# Antibody side-chain swaps against a MoaD/ThiS family protein

The target is a MoaD/ThiS family protein from the Asgard group.

Target sequence: MNIFIHCFGQVRTITNEAKLSIDVPEGSSITQAIDIFVKKFGEELEKLLYREGKLRDFYSIQIDRNNVRNDELSDTKVEMDQTISIIPFVSGG

Starting antibody Fv, numbered sequentially along each chain: VH: QVQLVQSGAEVKKPGASVKVSCKVSGYSITDQIMHWVRQAPGKGLEWMGGFVAEVGLRIYAQKFQGRVTMTEDTSTDTAYMELSSLRSEDTAVYYCATEDLFTAKIGVFDPWGRGTLVTVSS VL: QSALTQPPSASGSPGQSVTISCTGTSSNKYDFDYVSWYQQHPGKAPKLMIYEVSKRPSGVPDRFSGSKSGNTASLTVSGLQAEDEADYYCSSYDSSVREWVFGTGTKVTVL

Folding the sequences together gives this model.
Amino acid sequence: MNIFIHCFGQVRTITNEAKLSIDVPEGSSITQAIDIFVKKFGEELEKLLYREGKLRDFYSIQIDRNNVRNDELSDTKVEMDQTISIIPFVSGG
Amino acid sequence: QVQLVQSGAEVKKPGASVKVSCKVSGYSITDQIMHWVRQAPGKGLEWMGGFVAEVGLRIYAQKFQGRVTMTEDTSTDTAYMELSSLRSEDTAVYYCATEDLFTAKIGVFDPWGRGTLVTVSS
Amino acid sequence: QSALTQPPSASGSPGQSVTISCTGTSSNKYDFDYVSWYQQHPGKAPKLMIYEVSKRPSGVPDRFSGSKSGNTASLTVSGLQAEDEADYYCSSYDSSVREWVFGTGTKVTVL
Repeated sequence: MNIFIHCFGQVRTITNEAKLSIDVPEGSSITQAIDIFVKKFGEELEKLLYREGKLRDFYSIQIDRNNVRNDELSDTKVEMDQTISIIPFVSGG
Repeated sequence: QVQLVQSGAEVKKPGASVKVSCKVSGYSITDQIMHWVRQAPGKGLEWMGGFVAEVGLRIYAQKFQGRVTMTEDTSTDTAYMELSSLRSEDTAVYYCATEDLFTAKIGVFDPWGRGTLVTVSS
Repeated sequence: QSALTQPPSASGSPGQSVTISCTGTSSNKYDFDYVSWYQQHPGKAPKLMIYEVSKRPSGVPDRFSGSKSGNTASLTVSGLQAEDEADYYCSSYDSSVREWVFGTGTKVTVL
């Protein structure tokens, strides 16, 4: 299943792309999709996005420009051709 | 290089509102994460909130929720912070500060505006 | 709003070193991989001195250095000069309130 990642800040510097396509299993959560993205780019991206194996709390996540609470990322499924945006700004919820 | 130009000092009475402006020069405001930080006389720095115009995201510090509104005008590259129901303890210098959205180092406020003094007195 | 605790003042003679602490009151709340330090002279806007714990922006002299250990970040100013007399603030992200927060501030005096 194809999805897109919209990159900002230092994430964009690592990927060298503003928006990239990745394949994830059908039924993947946002958390699972971000894990696949992180593994594609290795330790540099992992250290930037993760603290103690979890997404750093100051990232805001959007699916198709809709905010997703950080405590709902593991329970929210991604659908085909949706865009996950990883925004280096405080999370609202 | 980004420069931030803030509006001039204001004197307000308790219960009024104030709207401070911050013009972004050198780049579009949509390339920025905008922050507002205030400092009461003789006191420390206090983060009030910020926004990311490019993605329509706005977050206000809990202390100011319900009294503060942060907006932008992308046609003039100007950020605004409006604080309502002013009290004497809102007397402070109000700073805008930025992070570059596309190359930003996380939690790095650079540059800063020169500040806008808002005095609330009866 | 939570604050990071700093000593209210610190002092040293020209050429000496001063170290300023920035301590979180709960080690699980602050992301101390992303600590910044700001210098503020009277009547002026803050100026970025250190980011990401220990990195210096261009134009900041190498006598300014940063470190961390546990829930404490530190700024060291070596080779102390008269222009280093200013207020210094740390900043970090507080996960418990989901806000960027500043430290309580330290006034550095050059004797």

All structures and binding effects here are computed, and none has been measured.

## 1. Heavy-chain A104G + light-chain R98G

Heavy-chain Ala104, in CDR-H3, grazes target Gly9 and Gln10, while light-chain Arg98, in CDR-L3, rests against the target's terminal Gly93. What these swaps do to predicted binding is strengthen it, and this design becomes the parent.

Neither glycine makes much contact, but heavy-chain Ile59 now reaches target Gly92, and heavy-chain Phe102 forms a backbone hydrogen bond with target Gly9. Smaller residues may let the loops settle closer, though neither swap can be credited alone.

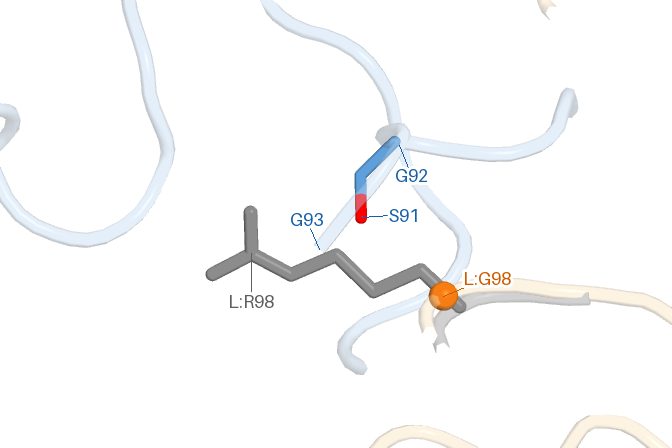
Light-chain R98G beside target Ser91, Gly92 and Gly93, with the old side chain gray, the new one orange and the target blue. Here and below, any dashes link polar atoms that lie close in one sampled model; a bond that most other predictions lack is treated as absent in the text.

## 2. Light-chain Y30H + Y34G

In CDR-L1, the Tyr30 backbone hydrogen-bonds to target Arg51, and Tyr34 lies against target Arg56 and Phe58. The binder is changed at both tyrosines, and what follows for predicted binding is impairment.

His30 only brushes Arg51, Gly34 has no lasting contact, and light-chain Asp33 loses its salt bridge to Arg56. The Tyr34 ring may help hold that arginine in place.

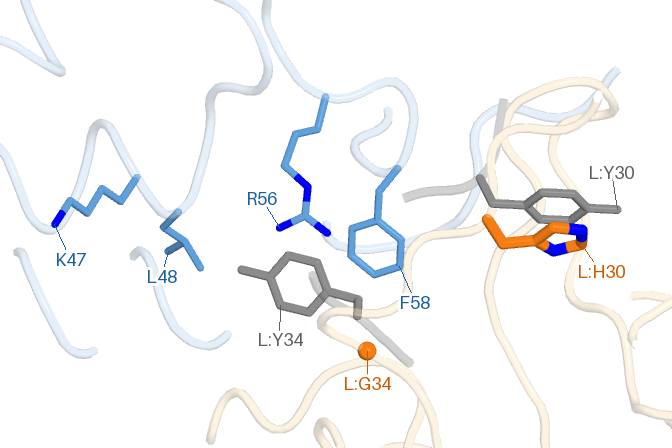
Light-chain Y30H + Y34G near target Lys47, Leu48, Arg56 and Phe58.

## 3. Heavy-chain G104S + light-chain D31E

Heavy-chain Gly104 skims target Gly9 and Gln10. Light-chain Asp31 touches target Arg51 and forms a salt bridge with target Arg56. The likely effect of the swaps is that binding gets weaker.

The longer Glu31 pairs with both arginines, and Ser104 hydrogen-bonds to Gln10 through its backbone. However, heavy-chain Phe102 loses its bond to Gly9, so the new polar contacts may come at the expense of fit.

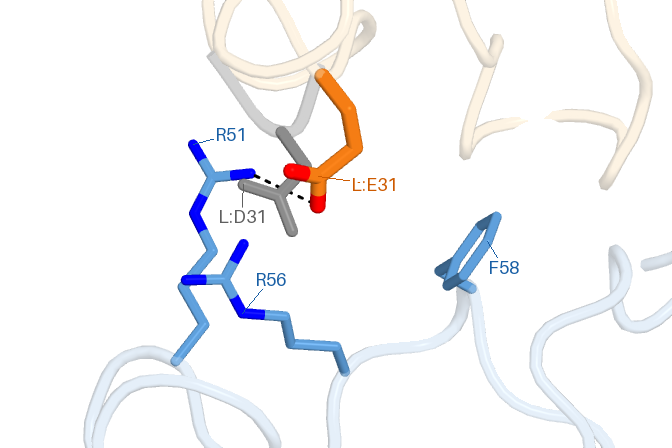
Light-chain D31E with target Arg51, Arg56 and Phe58.

## 4. Heavy-chain I106V

Ile106, in CDR-H3, sits against target Phe58. What shortening it to valine does to computed binding is weaken it.

Val106 keeps Phe58 and adds target Gln10, but hydrogen bonds from heavy-chain Phe102 to target Gly9 and from light-chain Tyr30 to target Arg51 disappear. Even a small trim seems able to shift both chains.

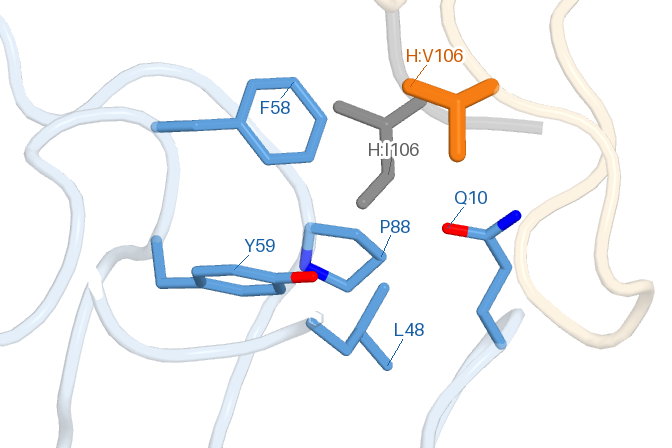
Heavy-chain I106V among target Gln10, Leu48, Phe58, Tyr59 and Pro88.

## 5. Heavy-chain F51L

Phe51, in CDR-H2, makes only glancing contact with target Phe89. The binder is changed by F51L, and predicted impairment follows.

Leu51 is just as peripheral, so its own contacts do not explain this. The same bonds to target Gly9 and Arg51 vanish as in design 4, perhaps because the ring supports the antibody's loops from within.

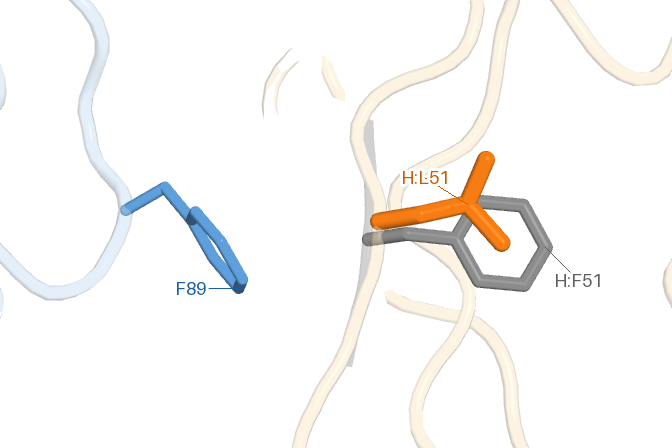
Heavy-chain F51L near target Phe89.

## 6. Heavy-chain I59Y

Ile59, in CDR-H2, lies along the target's tail at Phe89, Val90 and Gly92. The likely effect of I59Y is that binding gets stronger, and the parent now carries it.

Tyr59 touches the same residues, while light-chain Tyr93 gains a hydrogen bond to the backbone of target Ser91. A broad ring may steady the flexible tail better than a branched aliphatic side chain.

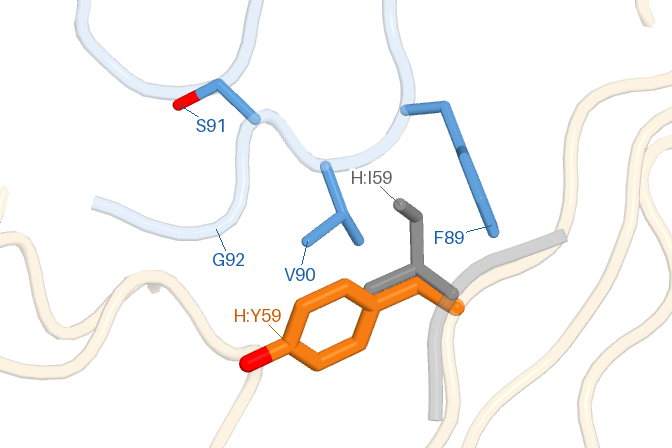
Heavy-chain I59Y along target Phe89, Val90, Ser91 and Gly92.

## 7. Heavy-chain F102H + light-chain Y93S

Heavy-chain Phe102 contacts target Phe8 and Arg12, with a backbone bond to Gly9. Light-chain Tyr93 nestles among target Asp57, Phe58 and Val90, hydrogen-bonding to the Asp57 and Ser91 backbones. What these swaps do to predicted binding is weaken it greatly.

His102 keeps its packing and hydrogen-bonds to Arg12, but loses Gly9. Ser93 retains only Phe58. Tyrosine's reach probably matters for linking the target's loop and tail, although both swaps may contribute.

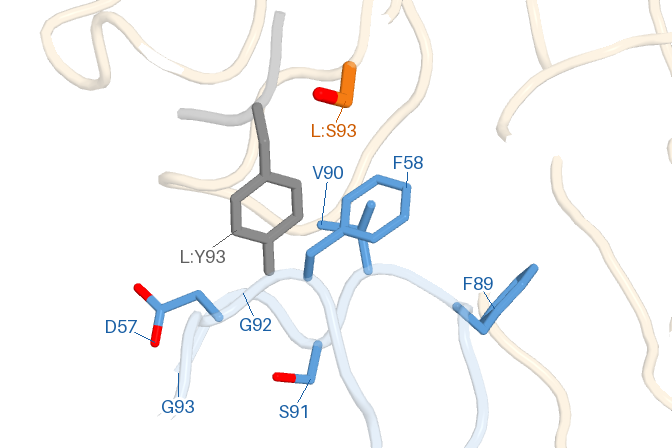
Light-chain Y93S with target Asp57, Phe58 and the tail from Phe89 to Gly93.

## 8. Heavy-chain Y59L

Heavy-chain Tyr59 covers target Phe89, Val90 and Gly92. The binder is changed by Y59L, and what follows in the model is impaired binding.

Leucine touches the same residues, yet light-chain Tyr93 and Trp100 lose their hydrogen bonds to the tail's backbone. With both isoleucine and leucine trailing tyrosine, hydrophobicity alone seems insufficient here.

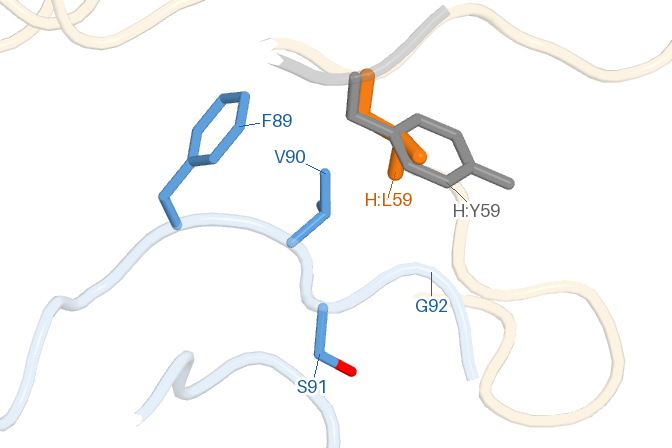
Heavy-chain Y59L along target Phe89, Val90, Ser91 and Gly92.

## 9. Heavy-chain I106K

Ile106 offers target Phe58 a nonpolar surface. The likely effect of a long, positively charged lysine here is that binding gets weaker.

Lys106 keeps Phe58 and reaches target Pro88, hydrogen-bonding to its backbone. Meanwhile heavy-chain Trp47 leaves target Val90, and light-chain Trp100 leaves Phe58. Accommodating lysine may cost more aromatic packing than its bond repays.

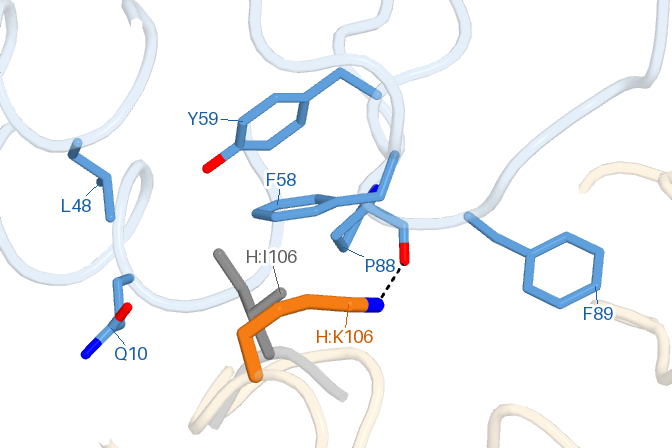
Heavy-chain I106K among target Gln10, Leu48, Phe58, Tyr59, Pro88 and Phe89.

## 10. Light-chain Y34S + E52L

Tyr34 rests on target Arg56 and Phe58, and Glu52, in CDR-L2, hydrogen-bonds to target Gln10. What this pair of swaps does to predicted binding is weaken it.

Ser34 keeps only Phe58, and nonpolar Leu52 cannot replace the hydrogen bond. As in design 2, shrinking Tyr34 accompanies reduced contact with Arg56, but neither design tests it alone.

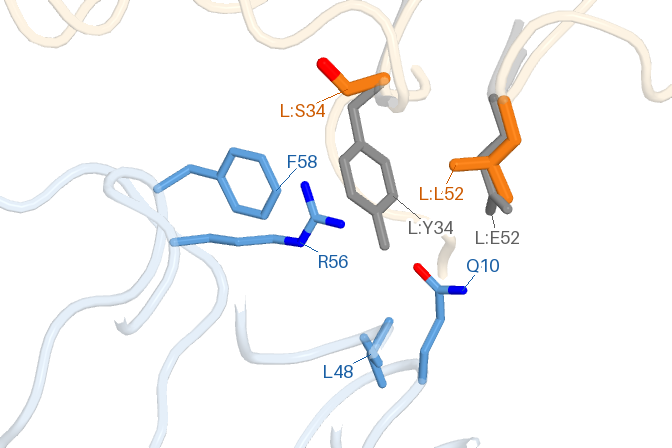
Light-chain Y34S + E52L near target Gln10, Leu48, Arg56 and Phe58.

## 11. Heavy-chain I33L + I106L

Ile33, in CDR-H1, presses on target Phe89, and Ile106 on target Phe58. The binder is changed only in side-chain branching. What follows for predicted binding is severe impairment.

Leu106 adds target Pro88, but Leu33 and heavy-chain Tyr59 both lose their packing against Phe89. The bond from heavy-chain Phe102 to target Gly9 also goes. The pocket around Phe89 appears sensitive to shape, though either swap could be responsible.

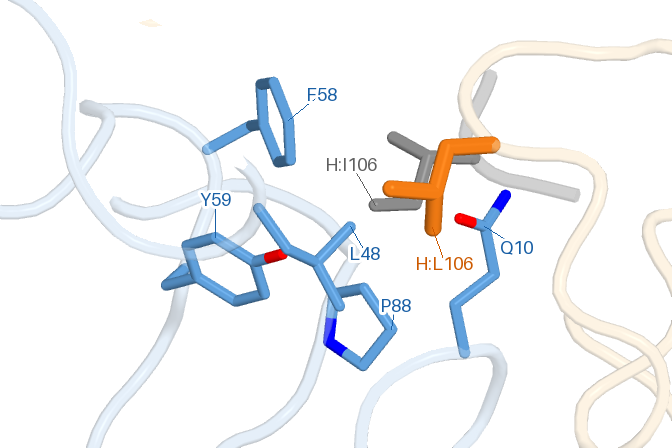
Heavy-chain I106L among target Gln10, Leu48, Phe58, Tyr59 and Pro88.

## 12. Light-chain G98S

Gly98 hovers near target Val90, Gly92 and Gly93. The likely effect of G98S is that binding gets neither stronger nor weaker, so the parent keeps glycine.

Ser98 hydrogen-bonds to the backbone of target Ser91, while light-chain Tyr93 and Trp100 give up their bonds to the tail. This looks like an even trade.

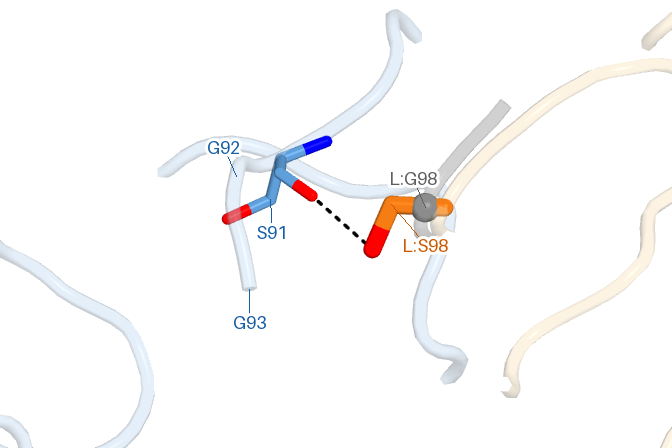
Light-chain G98S beside target Ser91, Gly92 and Gly93.

## 13. Heavy-chain I106D

This swap puts a negative charge where Ile106 meets target Phe58. What I106D does to predicted binding is leave it about as is, and the parent stays.

Asp106 leaves Phe58 but hydrogen-bonds to target Tyr59 and the backbone of target Gln10, while light-chain Glu52 loses its bond to Gln10. A short polar side chain with suitable partners can apparently offset lost hydrophobic packing.

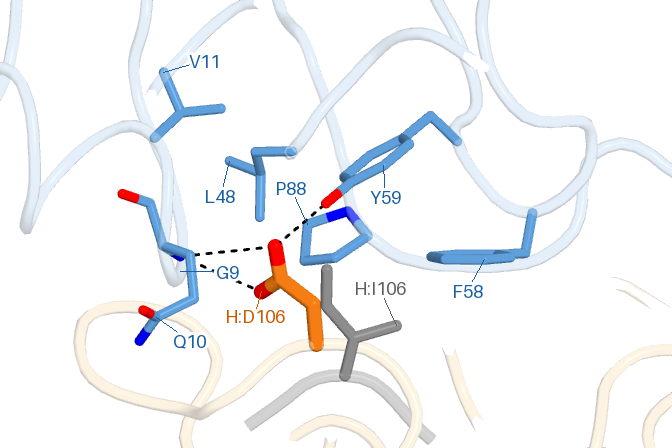
Heavy-chain I106D among target Gly9, Gln10, Val11, Leu48, Phe58, Tyr59 and Pro88.

## 14. Heavy-chain E54Y + E99G

Glu54, in CDR-H2, scarcely reaches target Arg65, and Glu99, in CDR-H3, grazes target Pro88. The binder is changed at both glutamates, and what follows for predicted binding is enhancement. Both swaps enter the parent.

Tyr54 settles against His6 and Phe8 on a target strand. Gly99 makes no lasting contact, and heavy-chain Ile106 gains a backbone bond to target Gln10. The added aromatic packing plausibly helps, but so might removing a charge near nonpolar Pro88.

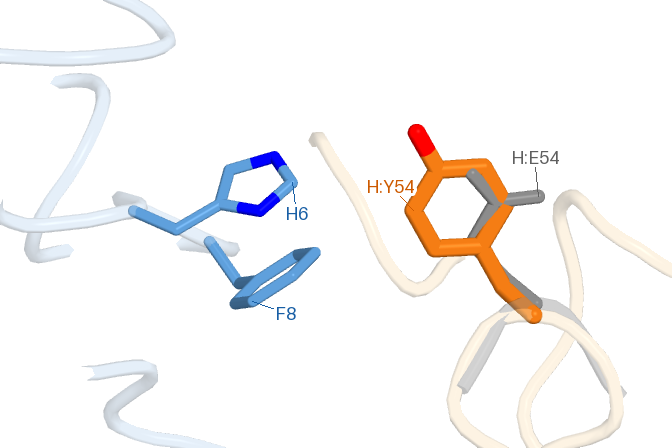
Heavy-chain E54Y with target His6 and Phe8.

## 15. Heavy-chain G50M + L57V

In CDR-H2, Gly50 lies just off target Phe89, while Leu57 contacts target Ile87 and Phe89. The likely effect of these swaps is that binding gets much weaker.

Met50 meets target Phe89 and Val90, and Val57 touches only Val90. Heavy-chain His35 and Val52 lose Phe89, and heavy-chain Trp47 loses Val90. Methionine may occupy space the tail needs, with the shorter valine possibly adding to the loss.

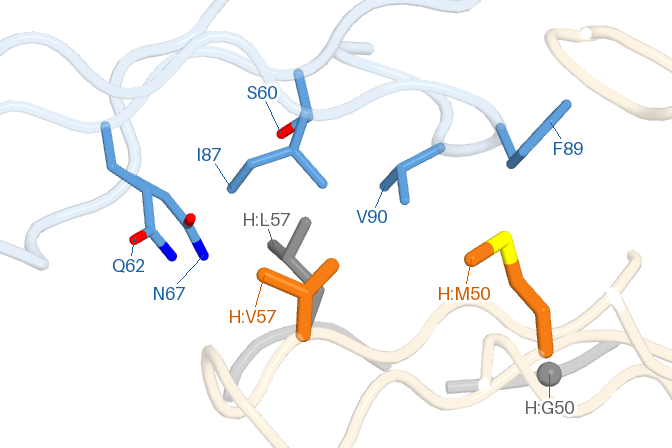
Heavy-chain G50M + L57V near target Ser60, Gln62, Asn67, Ile87, Phe89 and Val90.

## 16. Heavy-chain Y54W + light-chain N28G

Heavy-chain Tyr54 lies on target His6 and Phe8, and light-chain Asn28 brushes target Arg51 and Glu52. What the swaps do to predicted binding is leave it essentially unchanged, and neither is kept.

Trp54 retains Phe8 and exchanges His6 for a backbone hydrogen bond to target Arg65. Gly28 has no lasting contact, while light-chain Asp31 gains a salt bridge to Arg51. Either ring seems able to cover Phe8.

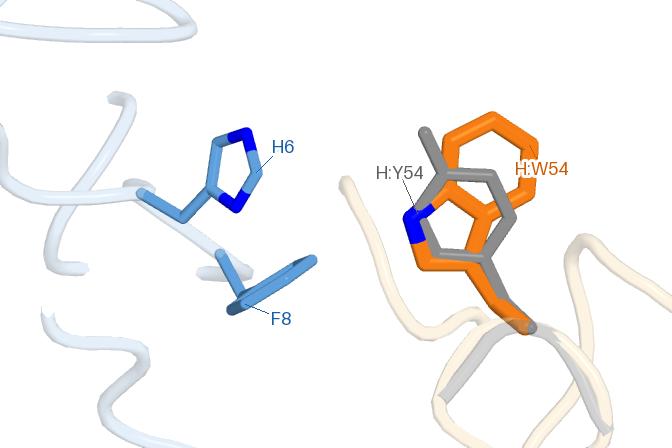
Heavy-chain Y54W with target His6 and Phe8.

## 17. Heavy-chain L101V

Leu101, in CDR-H3, touches target Phe8 and shares a backbone hydrogen bond with target Gly9. The binder is changed by L101V, with no net effect on predicted binding, so leucine stays.

Val101 keeps the backbone bond but loses Phe8, which heavy-chain Val55 now contacts, perhaps in compensation.

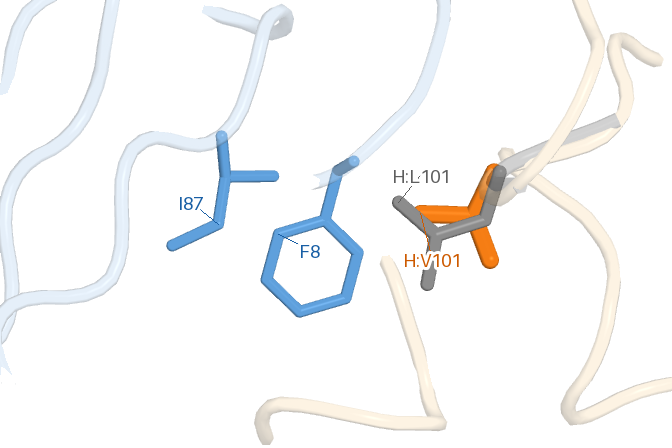
Heavy-chain L101V near target Phe8 and Ile87.

## The best design

Design 14 is the best overall, with much stronger predicted binding than the start and a confidently modelled interface. It carries heavy-chain E54Y + I59Y + E99G + A104G and light-chain R98G.

Its sequence: VH: QVQLVQSGAEVKKPGASVKVSCKVSGYSITDQIMHWVRQAPGKGLEWMGGFVAYVGLRYYAQKFQGRVTMTEDTSTDTAYMELSSLRSEDTAVYYCATGDLFTGKIGVFDPWGRGTLVTVSS VL: QSALTQPPSASGSPGQSVTISCTGTSSNKYDFDYVSWYQQHPGKAPKLMIYEVSKRPSGVPDRFSGSKSGNTASLTVSGLQAEDEADYYCSSYDSSVGEWVFGTGTKVTVL

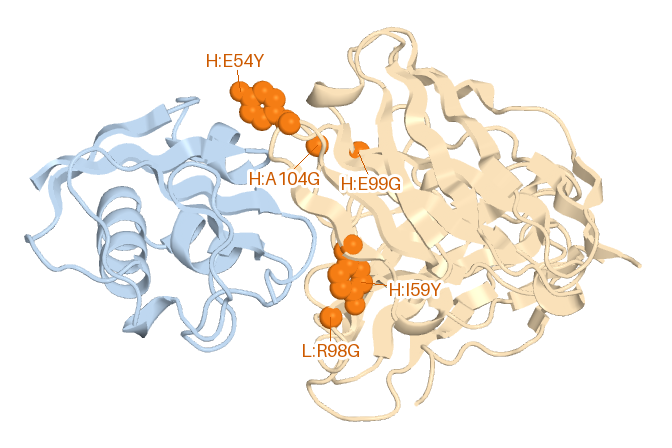
The final complex, with the target pale blue, the binder pale orange and side chains that differ from the start as orange spheres.

## What this target wants

The predictions favor a closely fitted, largely nonpolar pocket for target Phe89 and Val90, formed by heavy-chain Ile33, His35, Trp47, Val52, Leu57 and Tyr59. Tyrosine outperforms aliphatic residues at heavy-chain 59, and light-chain Tyr93 and Trp100 supply hydrogen bonds to the tail's backbone.

Around target Phe8, they favor aromatic rings at heavy-chain 54 and 102, with CDR-H3 backbone bonds to Gly9. At target Arg56 and Phe58, they favor light-chain Tyr34 beside the short acids Asp31 and Asp33. Heavy-chain 106 suits isoleucine or aspartate, and glycine serves at heavy-chain 99 and 104 and light-chain 98, though several of these preferences rest on paired swaps.

The predictions argue against crowding or reshaping the Phe89 pocket, shrinking the light-chain tyrosines or heavy-chain Phe51, and placing valine or lysine at heavy-chain 106. They seldom reward a new polar contact that displaces existing ones.